A phenylalanine sits in a loop just past two helical glutamates, placing an aromatic ring beside negative charge. This is the site a nanobody faces on the target, a cyclic-phosphate processing receiver domain-containing protein from Bacillales. All structures and binding effects here are computed and, however believable, have not been measured.

Target: MSLNVFLDDARPCPAGFTAARNFAECILLLEEFEVNVLSLDHDLGENKTGYDVAQWLVNHTRWPNEVFLHSSSLASRDKMYQLLVRHAPGHVTVHPGPIS

Starting nanobody: QVQLQESGGGLVQAGGSLRLSCAASGRTDGLKVMAWFRQTPGKEREFVAAIRLRDGKTLYADSVKGRLTISRGNAKNTVSLQMNVLKPDDTAVYYCAASQYEESLSTIYWGQGTQVTVSS

This is the structural model for those sequences.
């Protein structure tokens, strides 16, 4: 049984996804459940960001099967993309942009 | 091994309330998170709510926020789901889940489920 996780402090969560509204919620889901798709925003309205989630993935072995990046900031997406694509295991797909 | 037993399901009219409980037994050392999922026939099991046992931090699906409340029970390794203002769309089998950390591995256990039926 796996989850699809949408990390965003404000936007409506897409159908079929579980919302994580901050860093700690996202990490809880990644640590405790199998995650199939993870979609990251950058700005979370706190001192942690989606980049911090990307750093967490790099330092751990529990990656989702796919990662999407839905931040509206091209610079933020590129930073997260470059970090993730460099370190992702071979079975993980990292997308430079949002779902669909 | 961890066994999960749900209770408290039943039939309720729309707008009503129910309280579900889940108790973990067996080798419960290392339990970290307890959670509720639900499933309607023909659909995938969907996340409802979770609570981290150590500190009580909670997480809710958007569809239930403000109506359902997960909390730790009085007994060790027990959680409850208070369900208020129930809608027909809340009709499902509700499953308890628990994660346990065993030396470098996380294991997820599932209960057998309890039926909640909300009639109009």
């Amino acid at each position: 049984m796996s989850l699809n996780v949408f990390l965003d402090d404000a936007r409506p969560c897409p159908a079929g996804f579980t919302a994580a509204r901050n860093f700690a919620e996202c990490i809880l889901l990644l640590e405790e459940f199998e995650v199939n798709v993870l979609s990251l925003d950058h700005d979370l309205g706190e001192n942690k960001t989606g980049y911090d989630v990307a750093q967490w993935l790099v330092n751990h072995t529990r990656w989702p099967n796919e990662v999407f990046l839905h931040s509206s900031s091209l610079a933020s997406r590129d930073k997260m993309y470059q970090l993730l694509v460099r370190h992702a295991p071979g079975h993980v797909t990292v997308h430079p942009g949002p779902i669909s | 091994q961890v066994q999960l037993q749900e209770s408290g399901g039943g039939l309720v009219q729309a707008g009503g309330s129910l309280r579900l409980s889940c108790a973990a037994s067996g080798r419960t050392d290392g339990l970290k998170v307890m959670a509720w999922f639900r499933q309607t026939p023909g659909k995938e099991r969907e996340f409802v709510a979770a609570i981290r046992l150590r500190d009580g931090k909670t997480l809710y699906a958007d569809s239930v926020k403000g109506r359902l409340t997960i909390s730790r029970g009085n007994a060790k390794n027990t959680v409850s789901l208070q369900m208020n203002v129930l809608k027909p769309d809340d009709t499902a089998v509700y499953y308890c889940a628990a994660s346990q950390y065993e030396e470098s591995l996380s294991t997820i256990y599932w209960g057998q489920g309890t039926q909640v039926t909300v009639s109009s």

Numbering runs sequentially along each chain, with no antibody scheme. Changes are always in the nanobody, and the target's residues are marked as such. Each mutant is made from, and compared with, the best design so far, called the template.

Val33 in CDR1 rests against target Glu32 and Phe33, while Thr107 in CDR3 has no lasting contact. Which binds more tightly, the template or a mutant with Val33 to Ala and Thr107 to Arg?

Prediction: The mutant, which becomes the template. Ala33 keeps only the Glu32 contact, Arg107 stays unengaged, and Ala50 now meets target Phe33. A smaller residue 33 may let the ring settle closer, though neither change is tested alone.

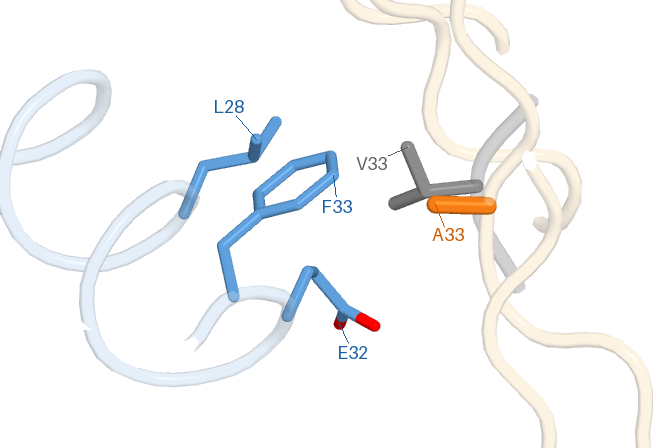
Val33 to Ala near target Leu28, Glu32 and Phe33, with the old side chain gray, the new one orange and the target's residues blue. Dashes in these pictures mark polar contacts in a single prediction; the discussion ignores those that don't recur across predictions.

Ala50 in CDR2 and Ile108 in CDR3 both touch target Phe33. Is Ala50 to Asp with Ile108 to Phe an upgrade?

Prediction: No, a large downgrade, with no reliable binding pose. Burying a carboxylate against the ring could be costly, as could extra bulk at 108.

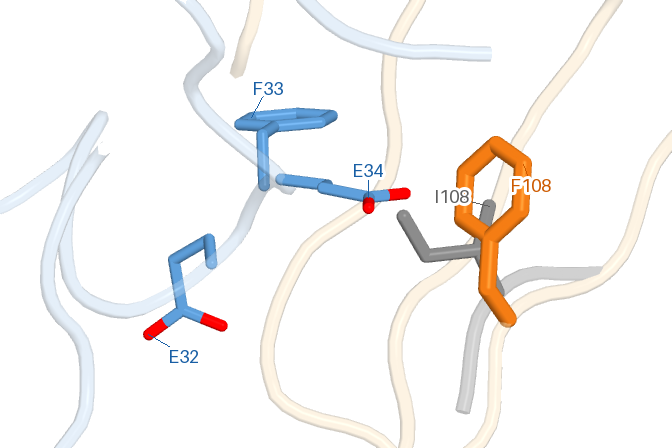
Ile108 to Phe, overlaid on the template's pose, with target Glu32, Phe33 and Glu34.

Ala33 touches target Glu32, and Leu59 in CDR2 lies against target Glu25 and Leu29. Would Ala33 to Asn with Leu59 to Met improve the design?

Prediction: No, a major setback, leaving the complex uncertain. Asparagine may crowd a tight spot, or flexible methionine may fit the helix poorly.

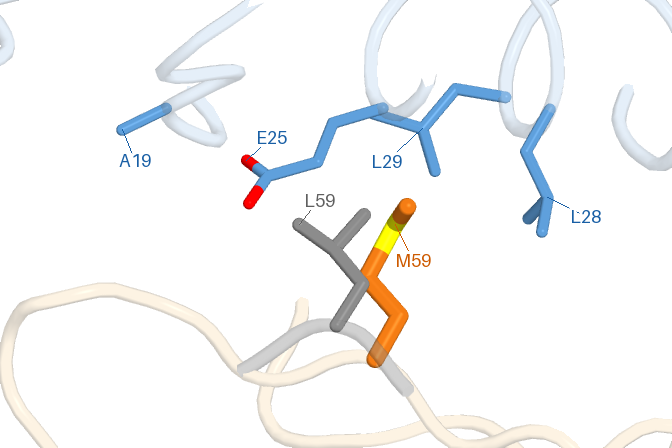
Leu59 to Met with target Ala19, Glu25, Leu28 and Leu29.

Lys57 in CDR2 touches target Ala24, and Ser99 in CDR3 hydrogen-bonds to target Glu32. Which binds better, the template or Lys57 to Arg with Ser99 to Ala?

Prediction: The template. Arg57 leans on target Leu28, Ala99 meets target Phe33, and Arg52 gains a salt bridge to target Glu32. These gains may not repay the loss of serine's hydrogen bond.

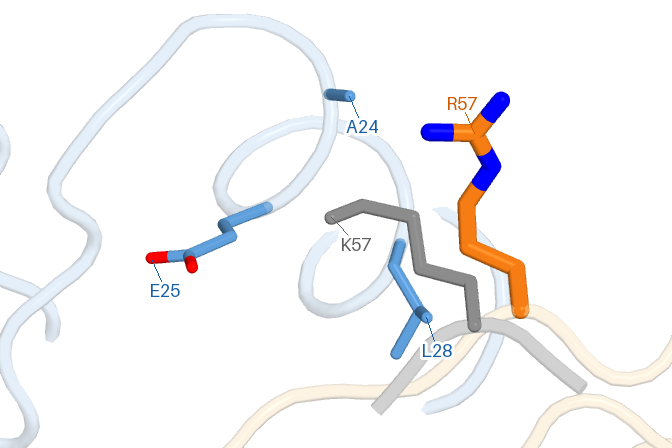
Lys57 to Arg with target Ala24, Glu25 and Leu28.

Is Leu59 to Ser, at the contact with target Glu25 and Leu29, an upgrade?

Prediction: No, a steep downgrade, and the nanobody finds no dependable position. Small, polar serine probably cannot cover the greasy surface of target Leu29.

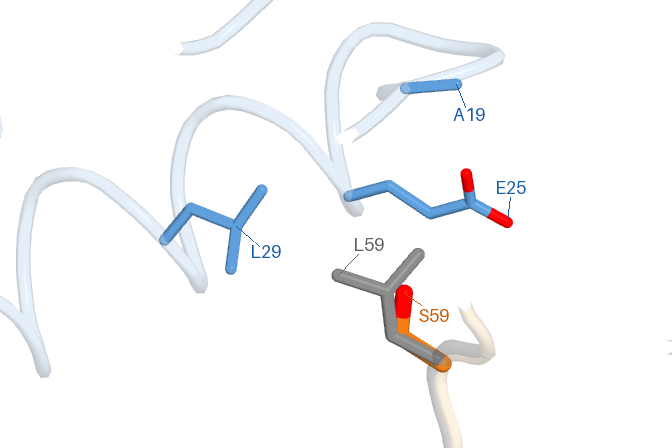
Leu59 to Ser, placed on the template's pose, with target Ala19, Glu25 and Leu29.

Ala50 borders target Phe33, and Ser99 bonds to target Glu32. Would Ala50 to Trp with Ser99 to Thr be an improvement?

Prediction: No, a severe setback, without a trustworthy pose. Threonine retains a hydroxyl, so tryptophan's bulk is the likelier problem, although the effects cannot be separated.

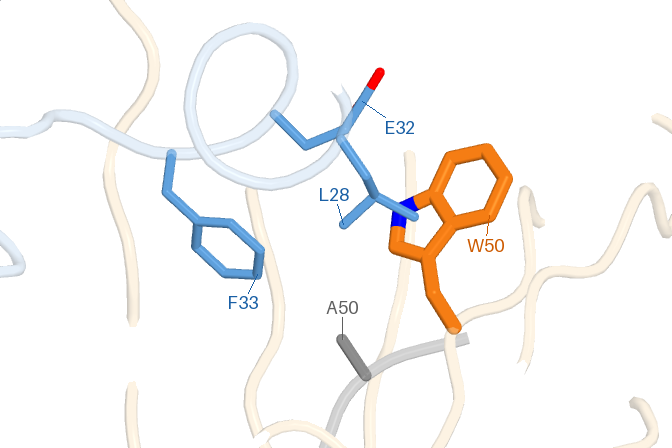
Ala50 to Trp with target Leu28, Glu32 and Phe33.

Ala35 in CDR1 also touches target Phe33, while Leu59 meets target Glu25 and Leu29. How does Ala35 to Val with Leu59 to Phe compare with the template?

Prediction: The template binds far better, and the mutant's placement is unresolved. Both changes add bulk where the surfaces already meet, so either could force them apart.

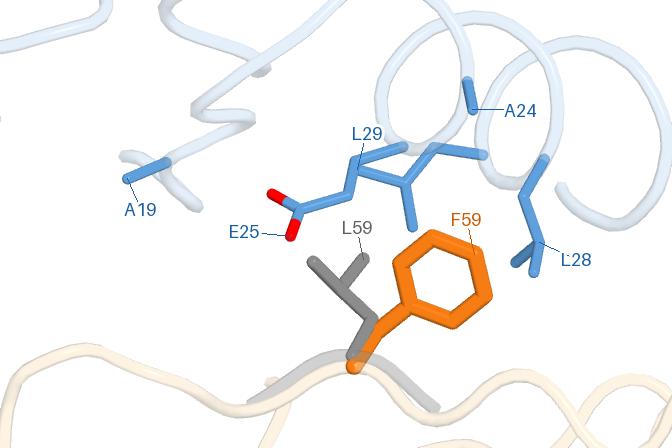
Leu59 to Phe, overlaid on the template's pose, with target Ala19, Glu25, Leu28 and Leu29.

Arg52 in CDR2 grazes target Leu28 and Glu31, and Ser99 bonds to target Glu32. Is Arg52 to Glu with Ser99 to Gly an upgrade?

Prediction: No, a large downgrade, with no convincing complex. Glu52 would bring negative charge toward the target's glutamates just as the hydroxyl at 99 disappears.

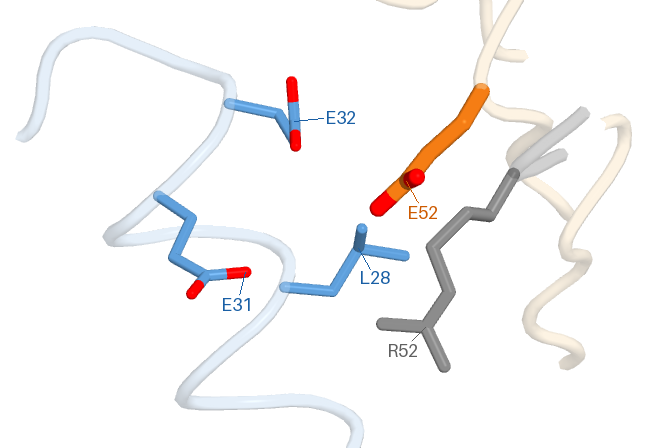
Arg52 to Glu with target Leu28, Glu31 and Glu32.

Would Leu59 to Val, against target Glu25 and Leu29, improve the design?

Prediction: Yes, an improvement, and it becomes the template. Val59 keeps both contacts, and framework Phe47 now reaches target Leu29. A shorter side chain that remains nonpolar seems to let the helix come closer.

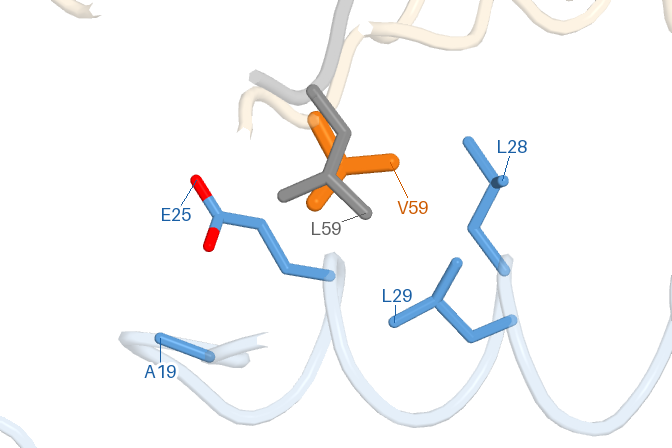
Leu59 to Val with target Ala19, Glu25, Leu28 and Leu29.

Ser106 in CDR3 hydrogen-bonds to target Arg62. Which binds more tightly, the template or Ser106 to Glu?

Prediction: The template. Glu106 only brushes target Arg62 and Glu31, forming no salt bridge. Repulsion from that glutamate may offset any pull from the arginine.

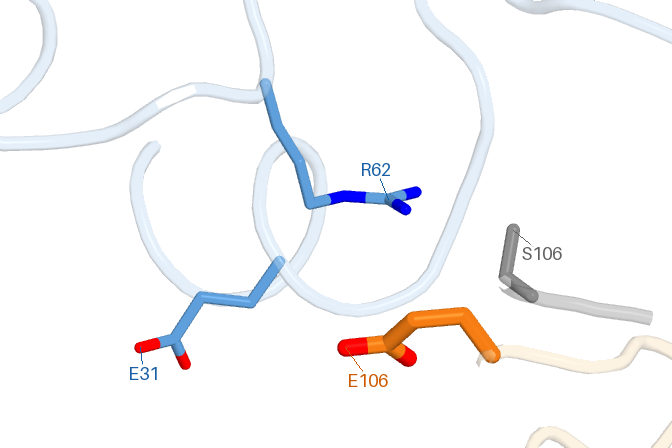
Ser106 to Glu with target Glu31 and Arg62.

Is Ser99 to Gly alone, at the hydrogen bond to target Glu32, an upgrade?

Prediction: No, a large downgrade. Gly99 hardly reaches target Glu32 or Phe33, and framework Phe37 leaves target Met1. Ala33 gains target Phe33 and Lys65 moves away from the like charge of target Arg21, but neither compensates. The missing hydrogen bond, perhaps with a looser CDR3, is the likely cause.

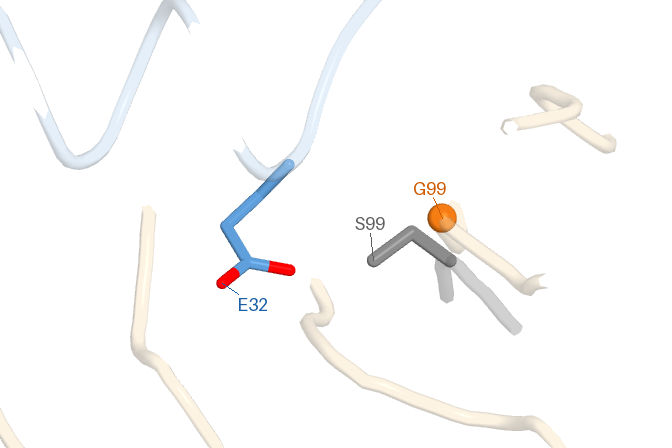
Ser99 to Gly with target Glu32.

Ala33 sits against target Glu32. Would Ala33 to Lys be an improvement?

Prediction: No, a major setback, with no settled pose. The charge complements the glutamate, but there is probably no room for so long a side chain.

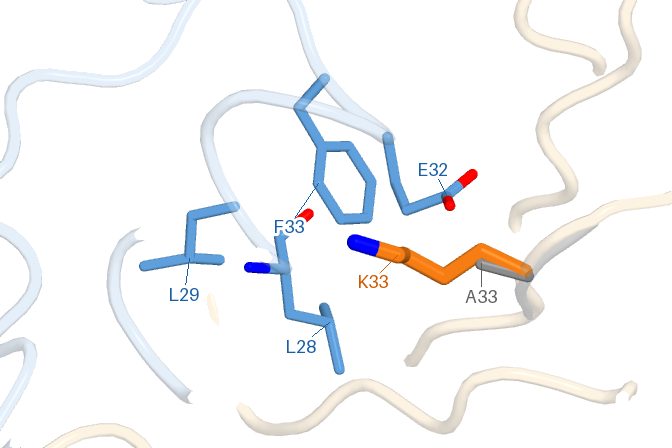
Ala33 to Lys, placed on the template's pose, with target Leu28, Leu29, Glu32 and Phe33.

Ala35 and Ala50 touch target Phe33, and Ser104 in CDR3 skims target Arg62. Which binds better, the template or a mutant with Ala35 to Tyr, Ala50 to Phe and Ser104 to Trp?

Prediction: The template, by far, as the mutant cannot be placed reliably. Rings at 35 and 50 may fill the very space that target Phe33 needs.

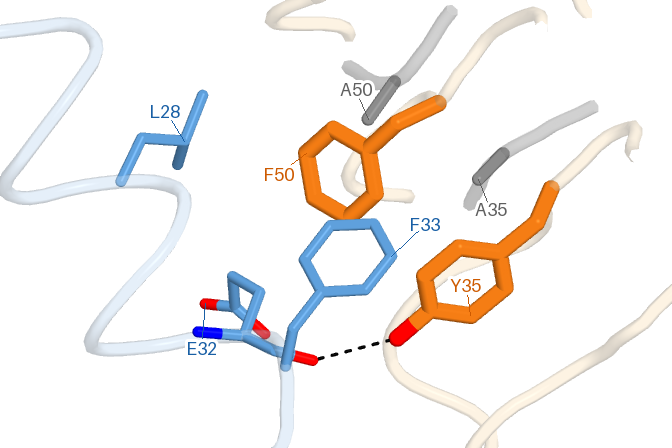
Ala50 to Phe and Ala35 to Tyr with target Leu28, Glu32 and Phe33.

Val59 contacts target Glu25 and Leu29. Is Val59 to Ile an upgrade?

Prediction: No, a downgrade. Ile59 holds both contacts, but Phe47 loses target Leu29 and Ser99 loses its bond to target Glu32. Arg52 meets that glutamate, while Lys32 bonds to the backbone of target Glu31 and nears the positive target Arg62. One extra carbon appears enough to disturb the wider fit.

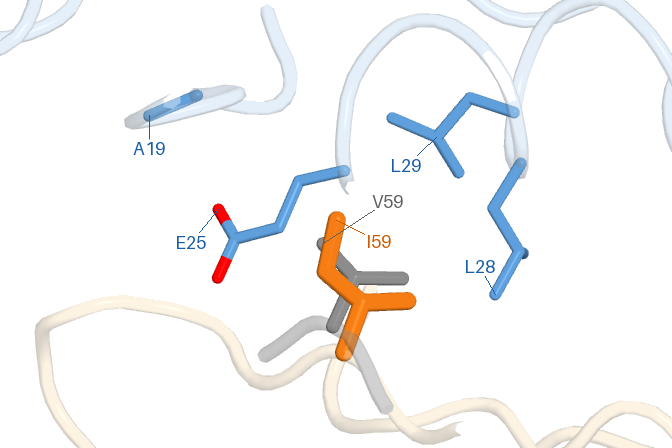
Val59 to Ile with target Ala19, Glu25, Leu28 and Leu29.

Ala33 meets target Glu32, and Ala50 meets target Phe33. Would Ala33 to Ser with Ala50 to Thr improve the design?

Prediction: No, a severe setback. Ser33 adds a hydrogen bond to target Glu32 and Thr50 still touches the ring, while Lys57 loses target Leu28. These contacts do not explain so large a drop.

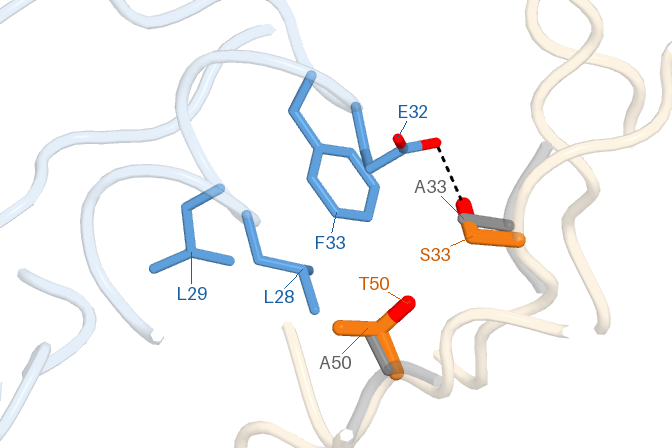
Ala50 to Thr and Ala33 to Ser with target Leu28, Leu29, Glu32 and Phe33.

Arg54 in CDR2 has no lasting contact, Ser106 bonds to target Arg62, and Ile108 touches target Phe33. How does a mutant with Arg54 to Leu, Ser106 to Thr and Ile108 to Val compare with the template?

Prediction: The mutant binds more tightly and becomes the template. Leu54 stays unengaged, Thr106 and Val108 only graze the target, and Ser99 now nestles against target Glu32. CDR3 may sit better, but the contacts explain little and no single change can be credited.

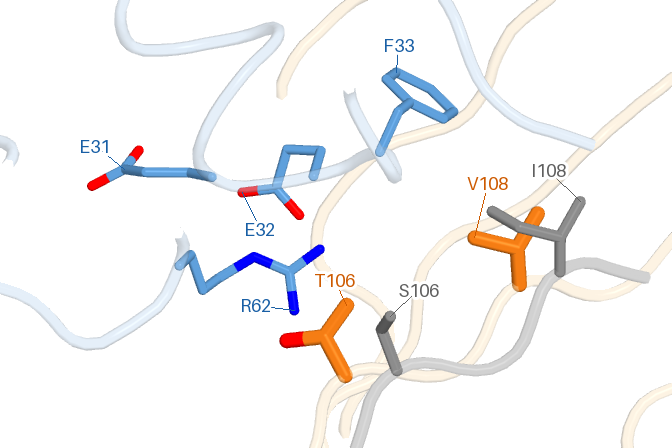
Ser106 to Thr and Ile108 to Val with target Glu31, Glu32, Phe33 and Arg62.

Ala35 touches target Phe33, Arg52 lies on target Leu28 and salt-bridges target Glu31, and Thr106 skims target Glu31, Glu32 and Arg62. Is combining Ala35 to Asp, Arg52 to Phe and Thr106 to Arg an upgrade?

Prediction: No, a steep downgrade, with no credible pose. A buried charge at 35, the lost salt bridge and an arginine near target Arg62 could each contribute.

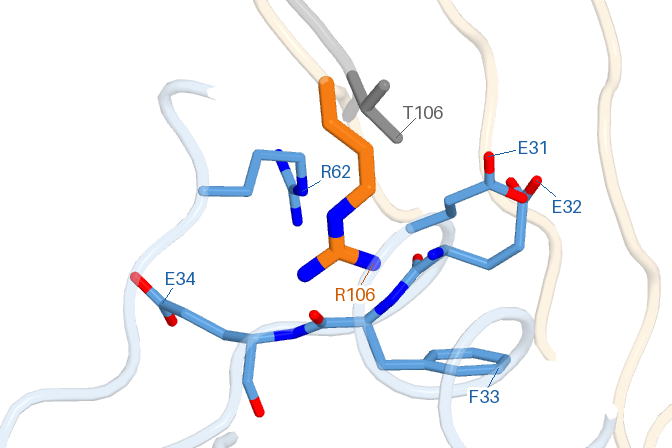
Thr106 to Arg, overlaid on the template's pose, with target Glu31, Glu32, Phe33 and Arg62.

Lys32 in CDR1 lies along target Glu32 and salt-bridges it, while Thr58 in CDR2 brushes target Glu25. Would Lys32 to Ala with Thr58 to Val be an improvement?

Prediction: No, a major setback. Ala32 scarcely reaches the glutamate, and Val58 has no stable contact. Arg52 and Tyr101 pick up a salt bridge and a hydrogen bond to target Glu32, but apparently cannot replace the lysine.

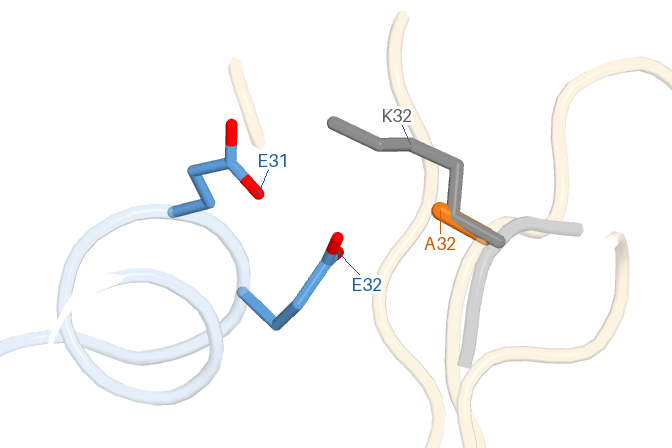
Lys32 to Ala with target Glu31 and Glu32.

Ser99 bonds to target Glu32, and Thr106 grazes target Glu31, Glu32 and Arg62. Which binds better, the template or Ser99 to Gly with Thr106 to Asn?

Prediction: The template, by a wide margin. Asn106 bonds to the backbone of target Glu31 and Glu32 and touches target Arg62, and Lys32 and Arg52 gain polar contacts. However, the pose shifts, Gly99 nearly loses target Glu32, and Phe37 leaves target Phe33. Glycine is the likely cause, given its effect alone.

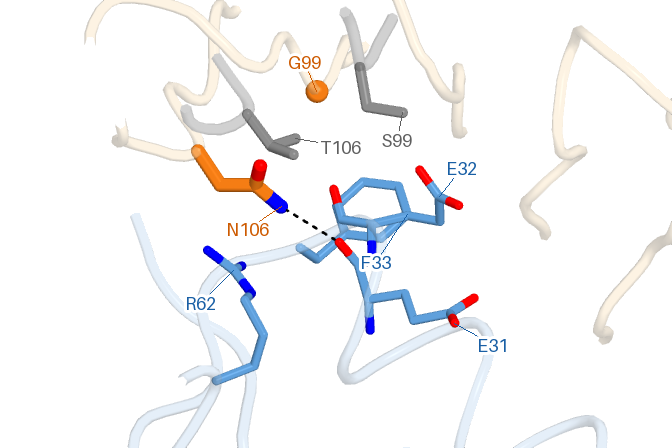
Thr106 to Asn and Ser99 to Gly with target Glu31, Glu32, Phe33 and Arg62.

The best design carries Val33 to Ala, Arg54 to Leu, Leu59 to Val, Ser106 to Thr, Thr107 to Arg and Ile108 to Val. It is predicted to bind far better than the starting nanobody, with a confidently modelled interface.

Final nanobody: QVQLQESGGGLVQAGGSLRLSCAASGRTDGLKAMAWFRQTPGKEREFVAAIRLLDGKTVYADSVKGRLTISRGNAKNTVSLQMNVLKPDDTAVYYCAASQYEESLTRVYWGQGTQVTVSS

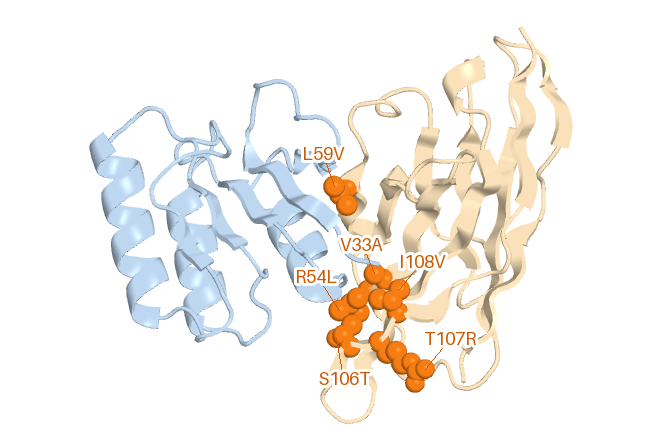
The whole final complex, with the target pale blue, the nanobody pale orange and side chains that differ from the start as orange spheres.

What does this target want from a binder? The predictions favor room around target Glu32 and Phe33, with alanines at nanobody positions 33, 35 and 50 and Phe37 beside the ring. They favor Lys32 and the hydroxyl of Ser99 facing target Glu32, and Arg52 facing target Glu31. Against the helix, they prefer compact, nonpolar valine at 59 to leucine, isoleucine or serine. The framework supplies further modelled contacts, with Phe47 on target Thr18 and Leu29, Arg45 and Trp110 on target Met1, and Asp62 paired with target Arg21.

The predictions disfavor glycine at 99, lysine at 33 and glutamate at 106. They also argue against larger or polar residues at 35 and 50 and against removing the positive charges at 32 and 52, although those changes appear only in combination with others.